Designing a minibinder against a Nocardia WXG100 protein

A single tryptophan, the only one in the target chain, marks one end of a helical binding site lined with small and hydrophobic side chains. The target is a WXG100 family type VII secretion target from Nocardia, and the binder has 82 residues. All structures and outcomes here are computed, and none is measured in an experiment.

Target sequence: MSEIEVYTEKLRTAAGDNEAVQGGLRGIIRAAENAFAVGTAAWGDDKFGAQFAEGPDGFNARMKNLIEGAESMAESYKEQAKGQYNGAKALDNAEDAGTLGFQT

Starting binder: GELIDLLGIFVAEVLEVFERDPGSPALRRAFKNLLSEILKKLKETDDDDDEDDEENKELIAAIKKALKIIDESEEDDEEEDD

Predicted starting complex, target first:
Amino acid sequence: MSEIEVYTEKLRTAAGDNEAVQGGLRGIIRAAENAFAVGTAAWGDDKFGAQFAEGPDGFNARMKNLIEGAESMAESYKEQAKGQYNGAKALDNAEDAGTLGFQT
Amino acid sequence: GELIDLLGIFVAEVLEVFERDPGSPALRRAFKNLLSEILKKLKETDDDDDEDDEENKELIAAIKKALKIIDESEEDDEEEDD
Repeated sequence: MSEIEVYTEKLRTAAGDNEAVQGGLRGIIRAAENAFAVGTAAWGDDKFGAQFAEGPDGFNARMKNLIEGAESMAESYKEQAKGQYNGAKALDNAEDAGTLGFQT
Repeated sequence: GELIDLLGIFVAEVLEVFERDPGSPALRRAFKNLLSEILKKLKETDDDDDEDDEENKELIAAIKKALKIIDESEEDDEEEDD
């Protein structure tokens, strides 16, 4: 296996890992959105519960910020995986153009 | 890293909720699902991340403890008899 092939395999492995992280984050985000919806329903009808859940220091704001942060991280992992796959593909194309005839 | 930090904050928020307000059965079930998803991800990430292994294990232990607390709080909703 050439050094280029070893490197592209590492890129694809890292891209797969980043996709797995993105997938896991999406599962966590959906579970958090459900918990957020349940909490909003549970606390929003009661002035005391609303004070716990609402406002800049409340649970709703903190959970919303966490969900947005998780969405941003998931997007970053997705974009990194895409770039790593594209990089590996570009190196394979260069390898094929330069060395494909030697393999057959 | 940042992923572990984010997940730790999710766990801390869930624990704060149950310390302040045990919540409804629906709320406990929703947070149990959230913790379960985080736990699954941490176990999968642990295979690929040797530098964060100790932090992952501590967070995993905290999640398992929180799930146990939630399960004990669900005694009126579920038939945990044995």

The binder meets the target with helices 1 and 2. Edits always refer to the binder, and each mutant is compared with the parent sequence, meaning the best design so far.

Mutant 1. The edit p.Glu16Asp is expected to hurt and is dropped. In helix 1, Glu16 forms a salt bridge with target Arg62. Aspartate keeps the charge but is shorter and less suited to a helix. Either may matter, though the mutant has no reliable pose to inspect.

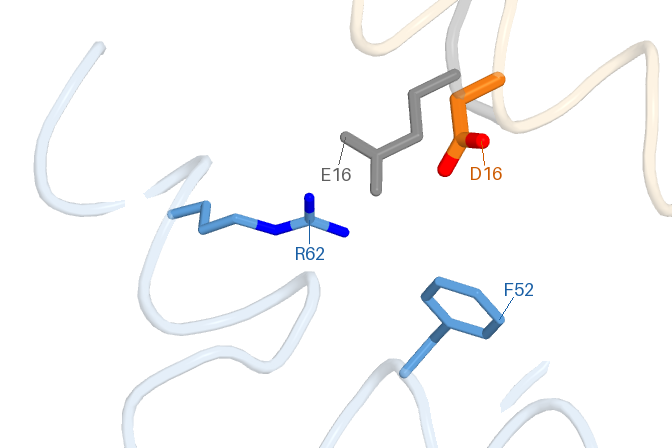
The p.Glu16Asp edit beside target Phe52 and Arg62, with the old side chain gray, the new one orange and target residues blue. Dashes in these pictures mark polar contacts in a single prediction; the discussion ignores those that don't recur across predictions.

Mutant 2. Together, p.Glu2Gln, p.Leu27Phe and p.Asp48Gly are disfavored by the calculation and discarded. In the parent sequence, Glu2 grazes target Met73, Leu27 rests on target Val38 and Trp43, and Asp48 lies near the like charge of target Asp17. The mutant's placement is uncertain, and no single edit can be blamed.

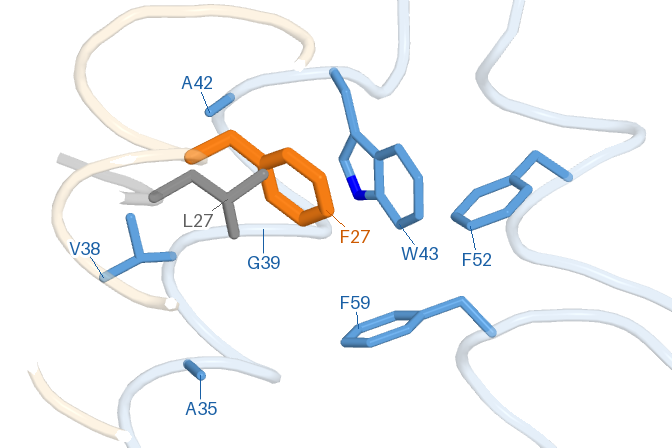
The p.Leu27Phe edit with target residues including Val38, Ala42 and Trp43.

Mutant 3. The calculation disfavors p.Phe10Val with p.Ala30Arg and p.Glu37Asn, so the parent sequence stays. Phe10 lies against target Ala32, Met63 and Leu66, Ala30 against target Ala35 and Val38, and Glu37 against target Gly27, Ile28 and Ala31. Losing a central ring or crowding a small position could each be costly, but no trustworthy pose emerges.

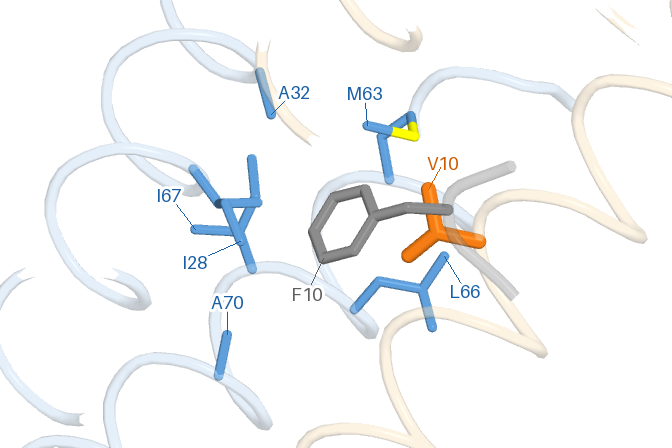
The p.Phe10Val edit with target residues including Ala32, Met63 and Leu66.

Mutant 4. The edit p.Lys41Leu is expected to help greatly and gives the new parent sequence. In helix 2, lysine lies over target Val21, Gly24 and Ile28, whereas leucine settles on target Gly24, Leu25 and Ile28. This patch offers no partner for a charge, so a hydrophobic side chain probably buries more easily.

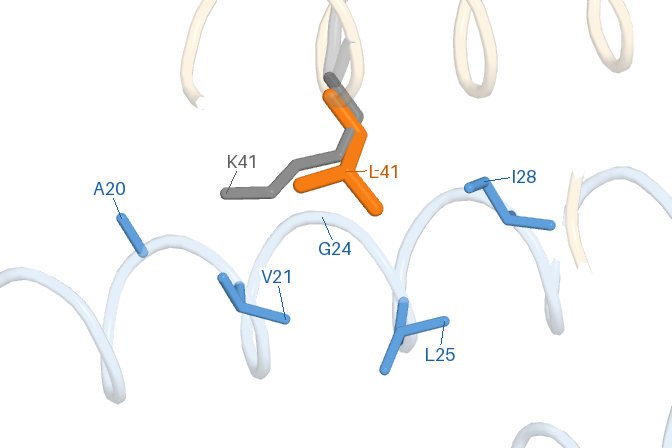
The p.Lys41Leu edit facing target Ala20, Val21, Gly24, Leu25 and Ile28.

Mutant 5. With p.Glu58Lys the prediction is essentially unchanged, and the edit is not kept. This helix 3 position makes no lasting target contact with either charge.

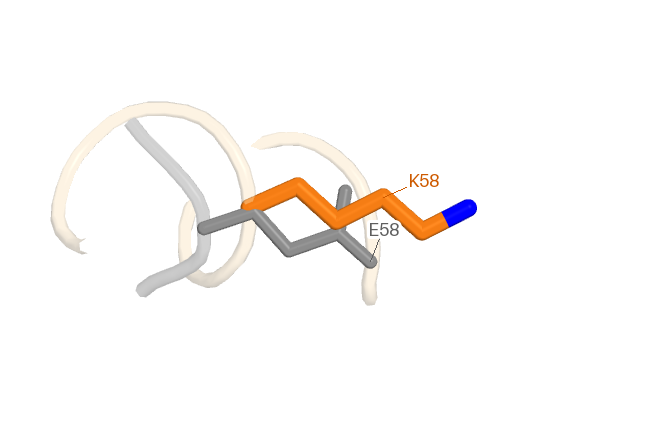
The p.Glu58Lys edit, with no target residue near enough to draw.

Mutant 6. Combining p.Leu6Met, p.Glu37Lys and p.Ile38Asp is expected to hurt badly, and all are dropped. Leu6 normally covers target Ala70 and Met73, while Glu37 and Ile38 both meet target Ile28. Aspartate against that hydrocarbon side chain is a plausible liability, but the edits are not separated and the pose is unreliable.

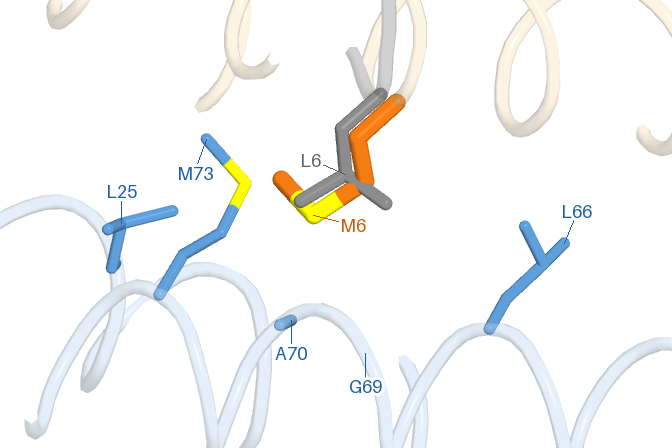
The p.Leu6Met edit with target residues including Leu66, Ala70 and Met73.

Mutant 7. The pair p.Pro25Ser and p.Asp48Met is favored by the calculation and carried forward. Both sit in helix 2, where neither original residue holds a steady target contact. Ser25 makes none either, but Met48 reaches target Asp17 and Val21. Added packing and the removal of an acid near an acid may explain the gain, though serine could also contribute.

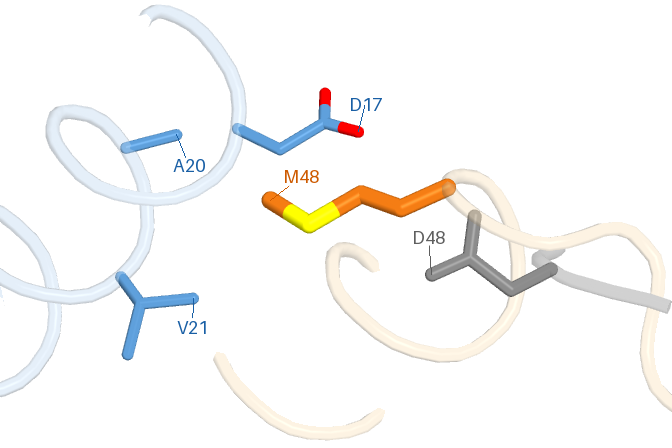
The p.Asp48Met edit near target Asp17, Ala20 and Val21, with the old binder laid onto the new pose.

Mutant 8. The set p.Ala26Val, p.Leu27Tyr and p.Leu41Phe is expected to hurt and is not retained. Position 26 still only brushes target Val38, and Phe41 keeps leucine's partners. Tyr27 holds target Trp43 but gives up Val38 and Ala42. Elsewhere, binder Phe10 trades target Ile28 for Ile67, and Met48 leaves target Val21. The larger side chains may disturb the fit despite some new contacts.

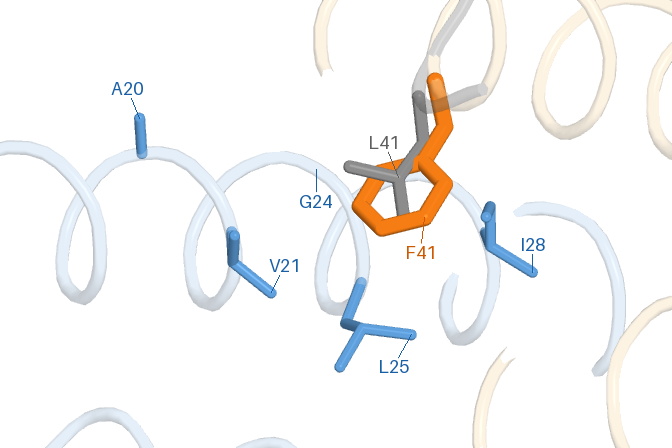
The p.Leu41Phe edit facing target Ala20, Val21, Gly24, Leu25 and Ile28.

Mutant 9. Taken together, p.Leu6Trp, p.Glu37Gly and p.Ile38Tyr are strongly disfavored, leaving the parent sequence in place. Large rings replace Leu6, against target Leu66, Ala70 and Met73, and Ile38, against target Ile28. Glycine removes the side chain that meets target Gly27 and Ile28. Crowding and a weakened helix are both possible, but there is no dependable pose to check.

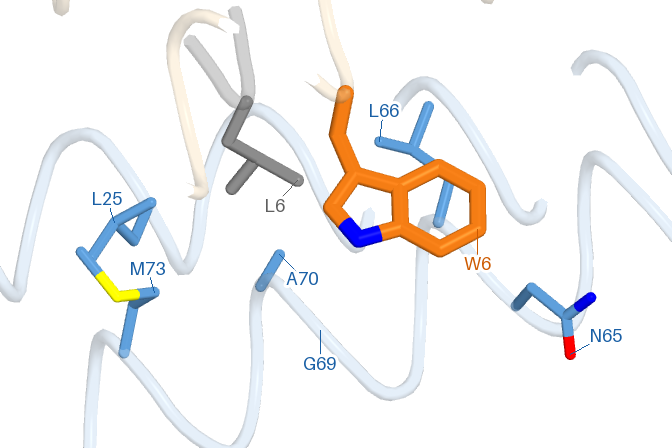
The p.Leu6Trp edit with target residues including Leu66, Ala70 and Met73.

Mutant 10. On its own, p.Leu3Trp is expected to hurt and is dropped. Near the start of helix 1, leucine touches target Leu25 and Met73, while tryptophan meets target Val21 and Tyr77 instead. Other contacts form, but binder Met48 loses target Val21. The ring seems too bulky for leucine's niche.

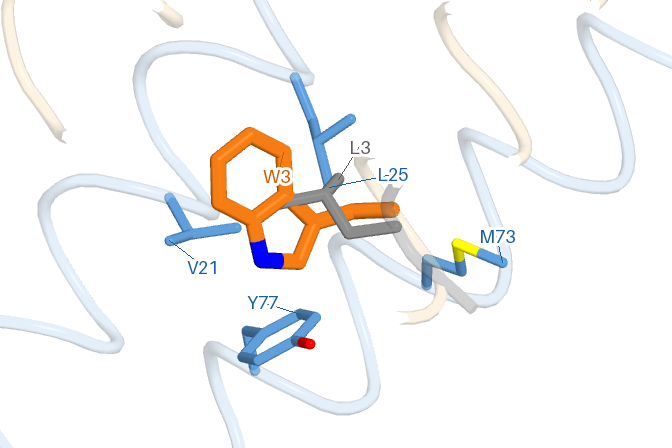
The p.Leu3Trp edit among target Val21, Leu25, Met73 and Tyr77.

Mutant 11. The calculation favors p.Gly1Asn, p.Ser36Lys and p.Glu44Met, which all enter the parent sequence. Positions 1 and 36 have no steady target contact before or after. In helix 2, Glu44 only skims target Ala20, whereas Met44 packs against it, and binder Phe10 gains target Ile67. Wider hydrophobic coverage is a reasonable explanation, although no edit is tested alone.

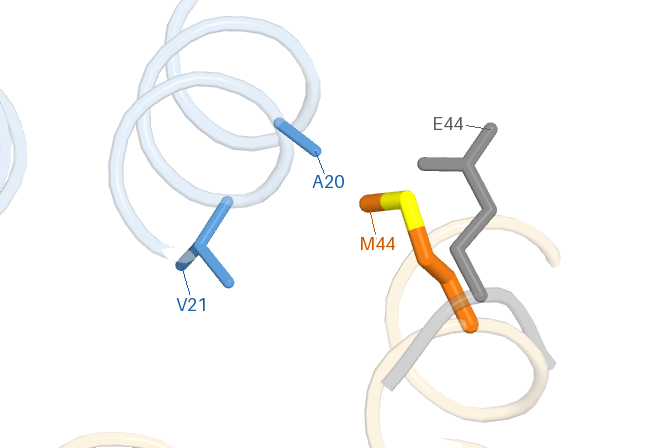
The p.Glu44Met edit beside target Ala20 and Val21.

Mutant 12. Pairing p.Val17Ala with p.Pro22Lys is disfavored, and neither is kept. Loop position 22 stays clear of the target. In helix 1, Ala17 keeps valine's partners, target Trp43 and Phe59, and adds Phe52. However, binder Glu16 loses target Phe52, Leu27 loses target Ala42, and Phe10 shifts from target Ile67 to Ala70, suggesting a less snug fit.

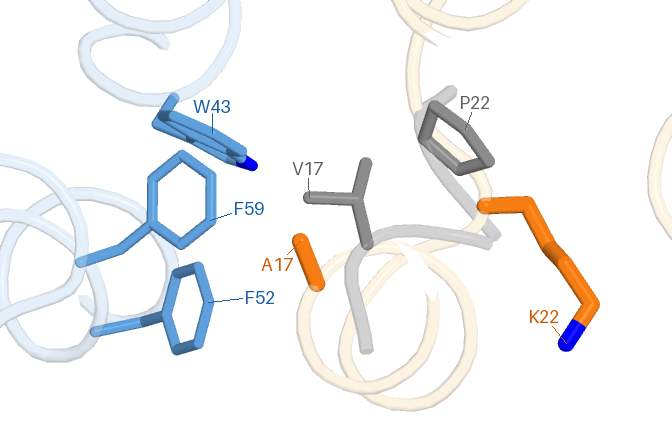
The p.Val17Ala and p.Pro22Lys edits with target Trp43, Phe52 and Phe59.

Mutant 13. The edits p.Glu16Met and p.Phe31Met are about neutral in the calculation and are not adopted. Met16 gives up packing on target Phe52 and the salt bridge to Arg62. Met31 keeps target Ala35 and Phe59 but loses Trp43. That salt bridge therefore appears dispensable, at least in this combination.

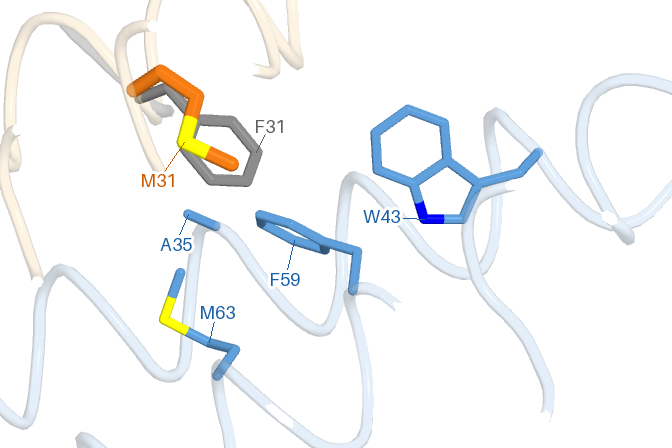
The p.Phe31Met edit with target Ala35, Trp43, Phe59 and Met63.

Mutant 14. Alone, p.Val17Ala is expected to hurt, so valine stays. Alanine meets target Phe52 and Phe59, this time without Trp43. Binder Leu27 again loses target Ala42, and Ala30 loses target Val38. Both alanine mutants suggest that a methyl group underfills this aromatic pocket.

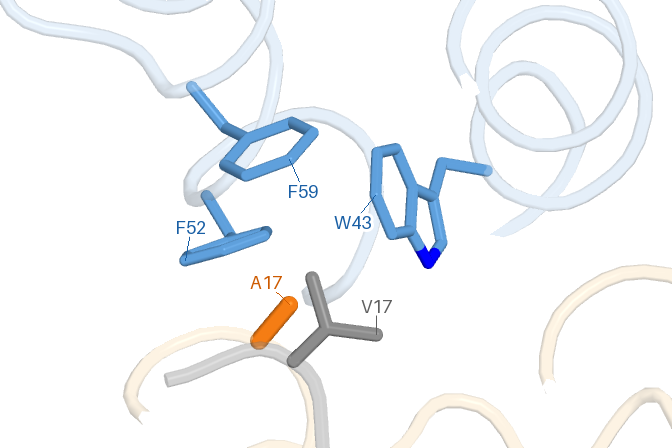
The p.Val17Ala edit with target Trp43, Phe52 and Phe59.

Mutant 15. The combination of p.Leu6Phe, p.Arg20Glu and p.Phe31Leu is disfavored and set aside. Phe6 adds target Leu66 and Gly69 to leucine's contacts, and Glu20 stays on target Phe52. Leu31 retains target Ala35 but loses Trp43 and Phe59, while binder Val17 also loses target Trp43. Thinner packing on the aromatics may outweigh the gains, though the edits cannot be judged separately.

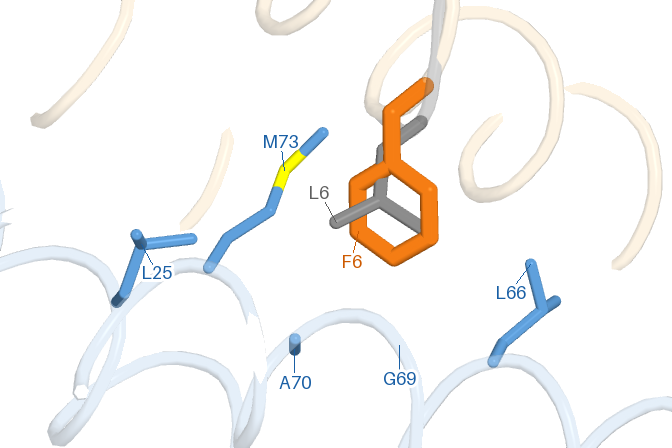
The p.Leu6Phe edit with target residues including Leu66, Gly69, Ala70 and Met73.

Mutant 16. Reversing a charge with p.Lys43Glu makes no appreciable predicted difference, and lysine stays. Neither side chain at this helix 2 position holds a contact with the target.

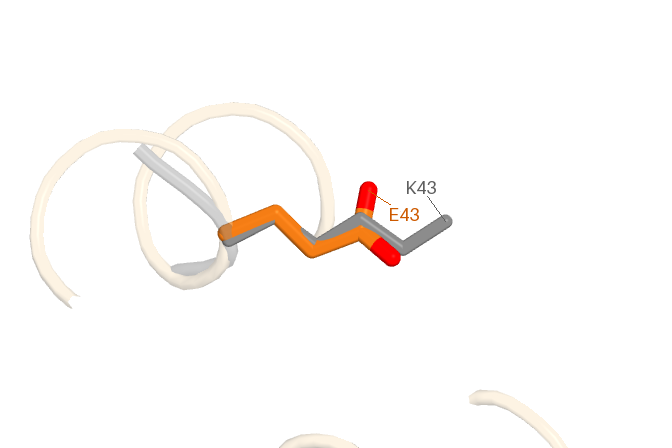
The p.Lys43Glu edit, with no target residue close enough to show.

The best design is mutant 11, carrying p.Gly1Asn, p.Pro25Ser, p.Ser36Lys, p.Lys41Leu, p.Glu44Met and p.Asp48Met. It is strongly favored over the start, and its interface is predicted with confidence.

Final binder: NELIDLLGIFVAEVLEVFERDPGSSALRRAFKNLLKEILKLLKMTDDMDDEDDEENKELIAAIKKALKIIDESEEDDEEEDD

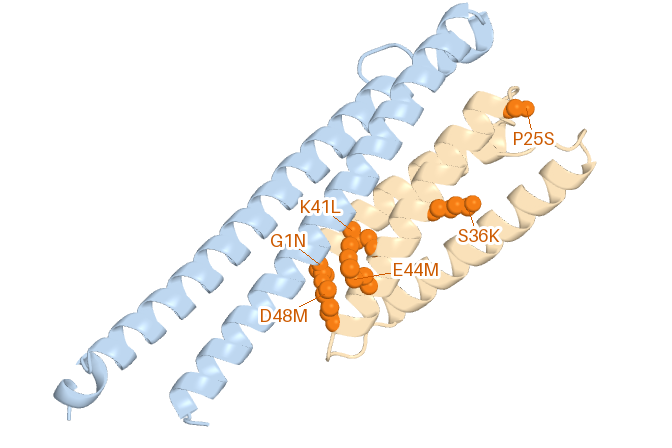
The final complex, with the target pale blue, the binder pale orange and side chains that differ from the start as orange spheres.

The predictions favor a long hydrophobic face with well-matched side chain sizes. The clearest preference is for leucine over lysine at binder position 41, against target Val21, Gly24, Leu25 and Ile28. Methionines at 44 and 48 extend that face to target Ala20 and Asp17, though each is tested only alongside other edits. In the middle, the favored design keeps the ring of binder Phe10 on target Met63 and Leu66, aliphatic side chains at 3, 6, 34 and 38, and a small one at 30. Binder Val17, Leu27 and Phe31 pack around target Trp43, while Glu13 and Glu16 pair with target Arg62.

The predictions argue against tryptophan at binder position 3, aspartate at 16 and alanine at 17. Combinations that put larger rings at 6, 27 or 38, or a charge at 38, are also disfavored, with less certainty about the cause. Charge reversals at positions that do not touch the target offer no predicted gain.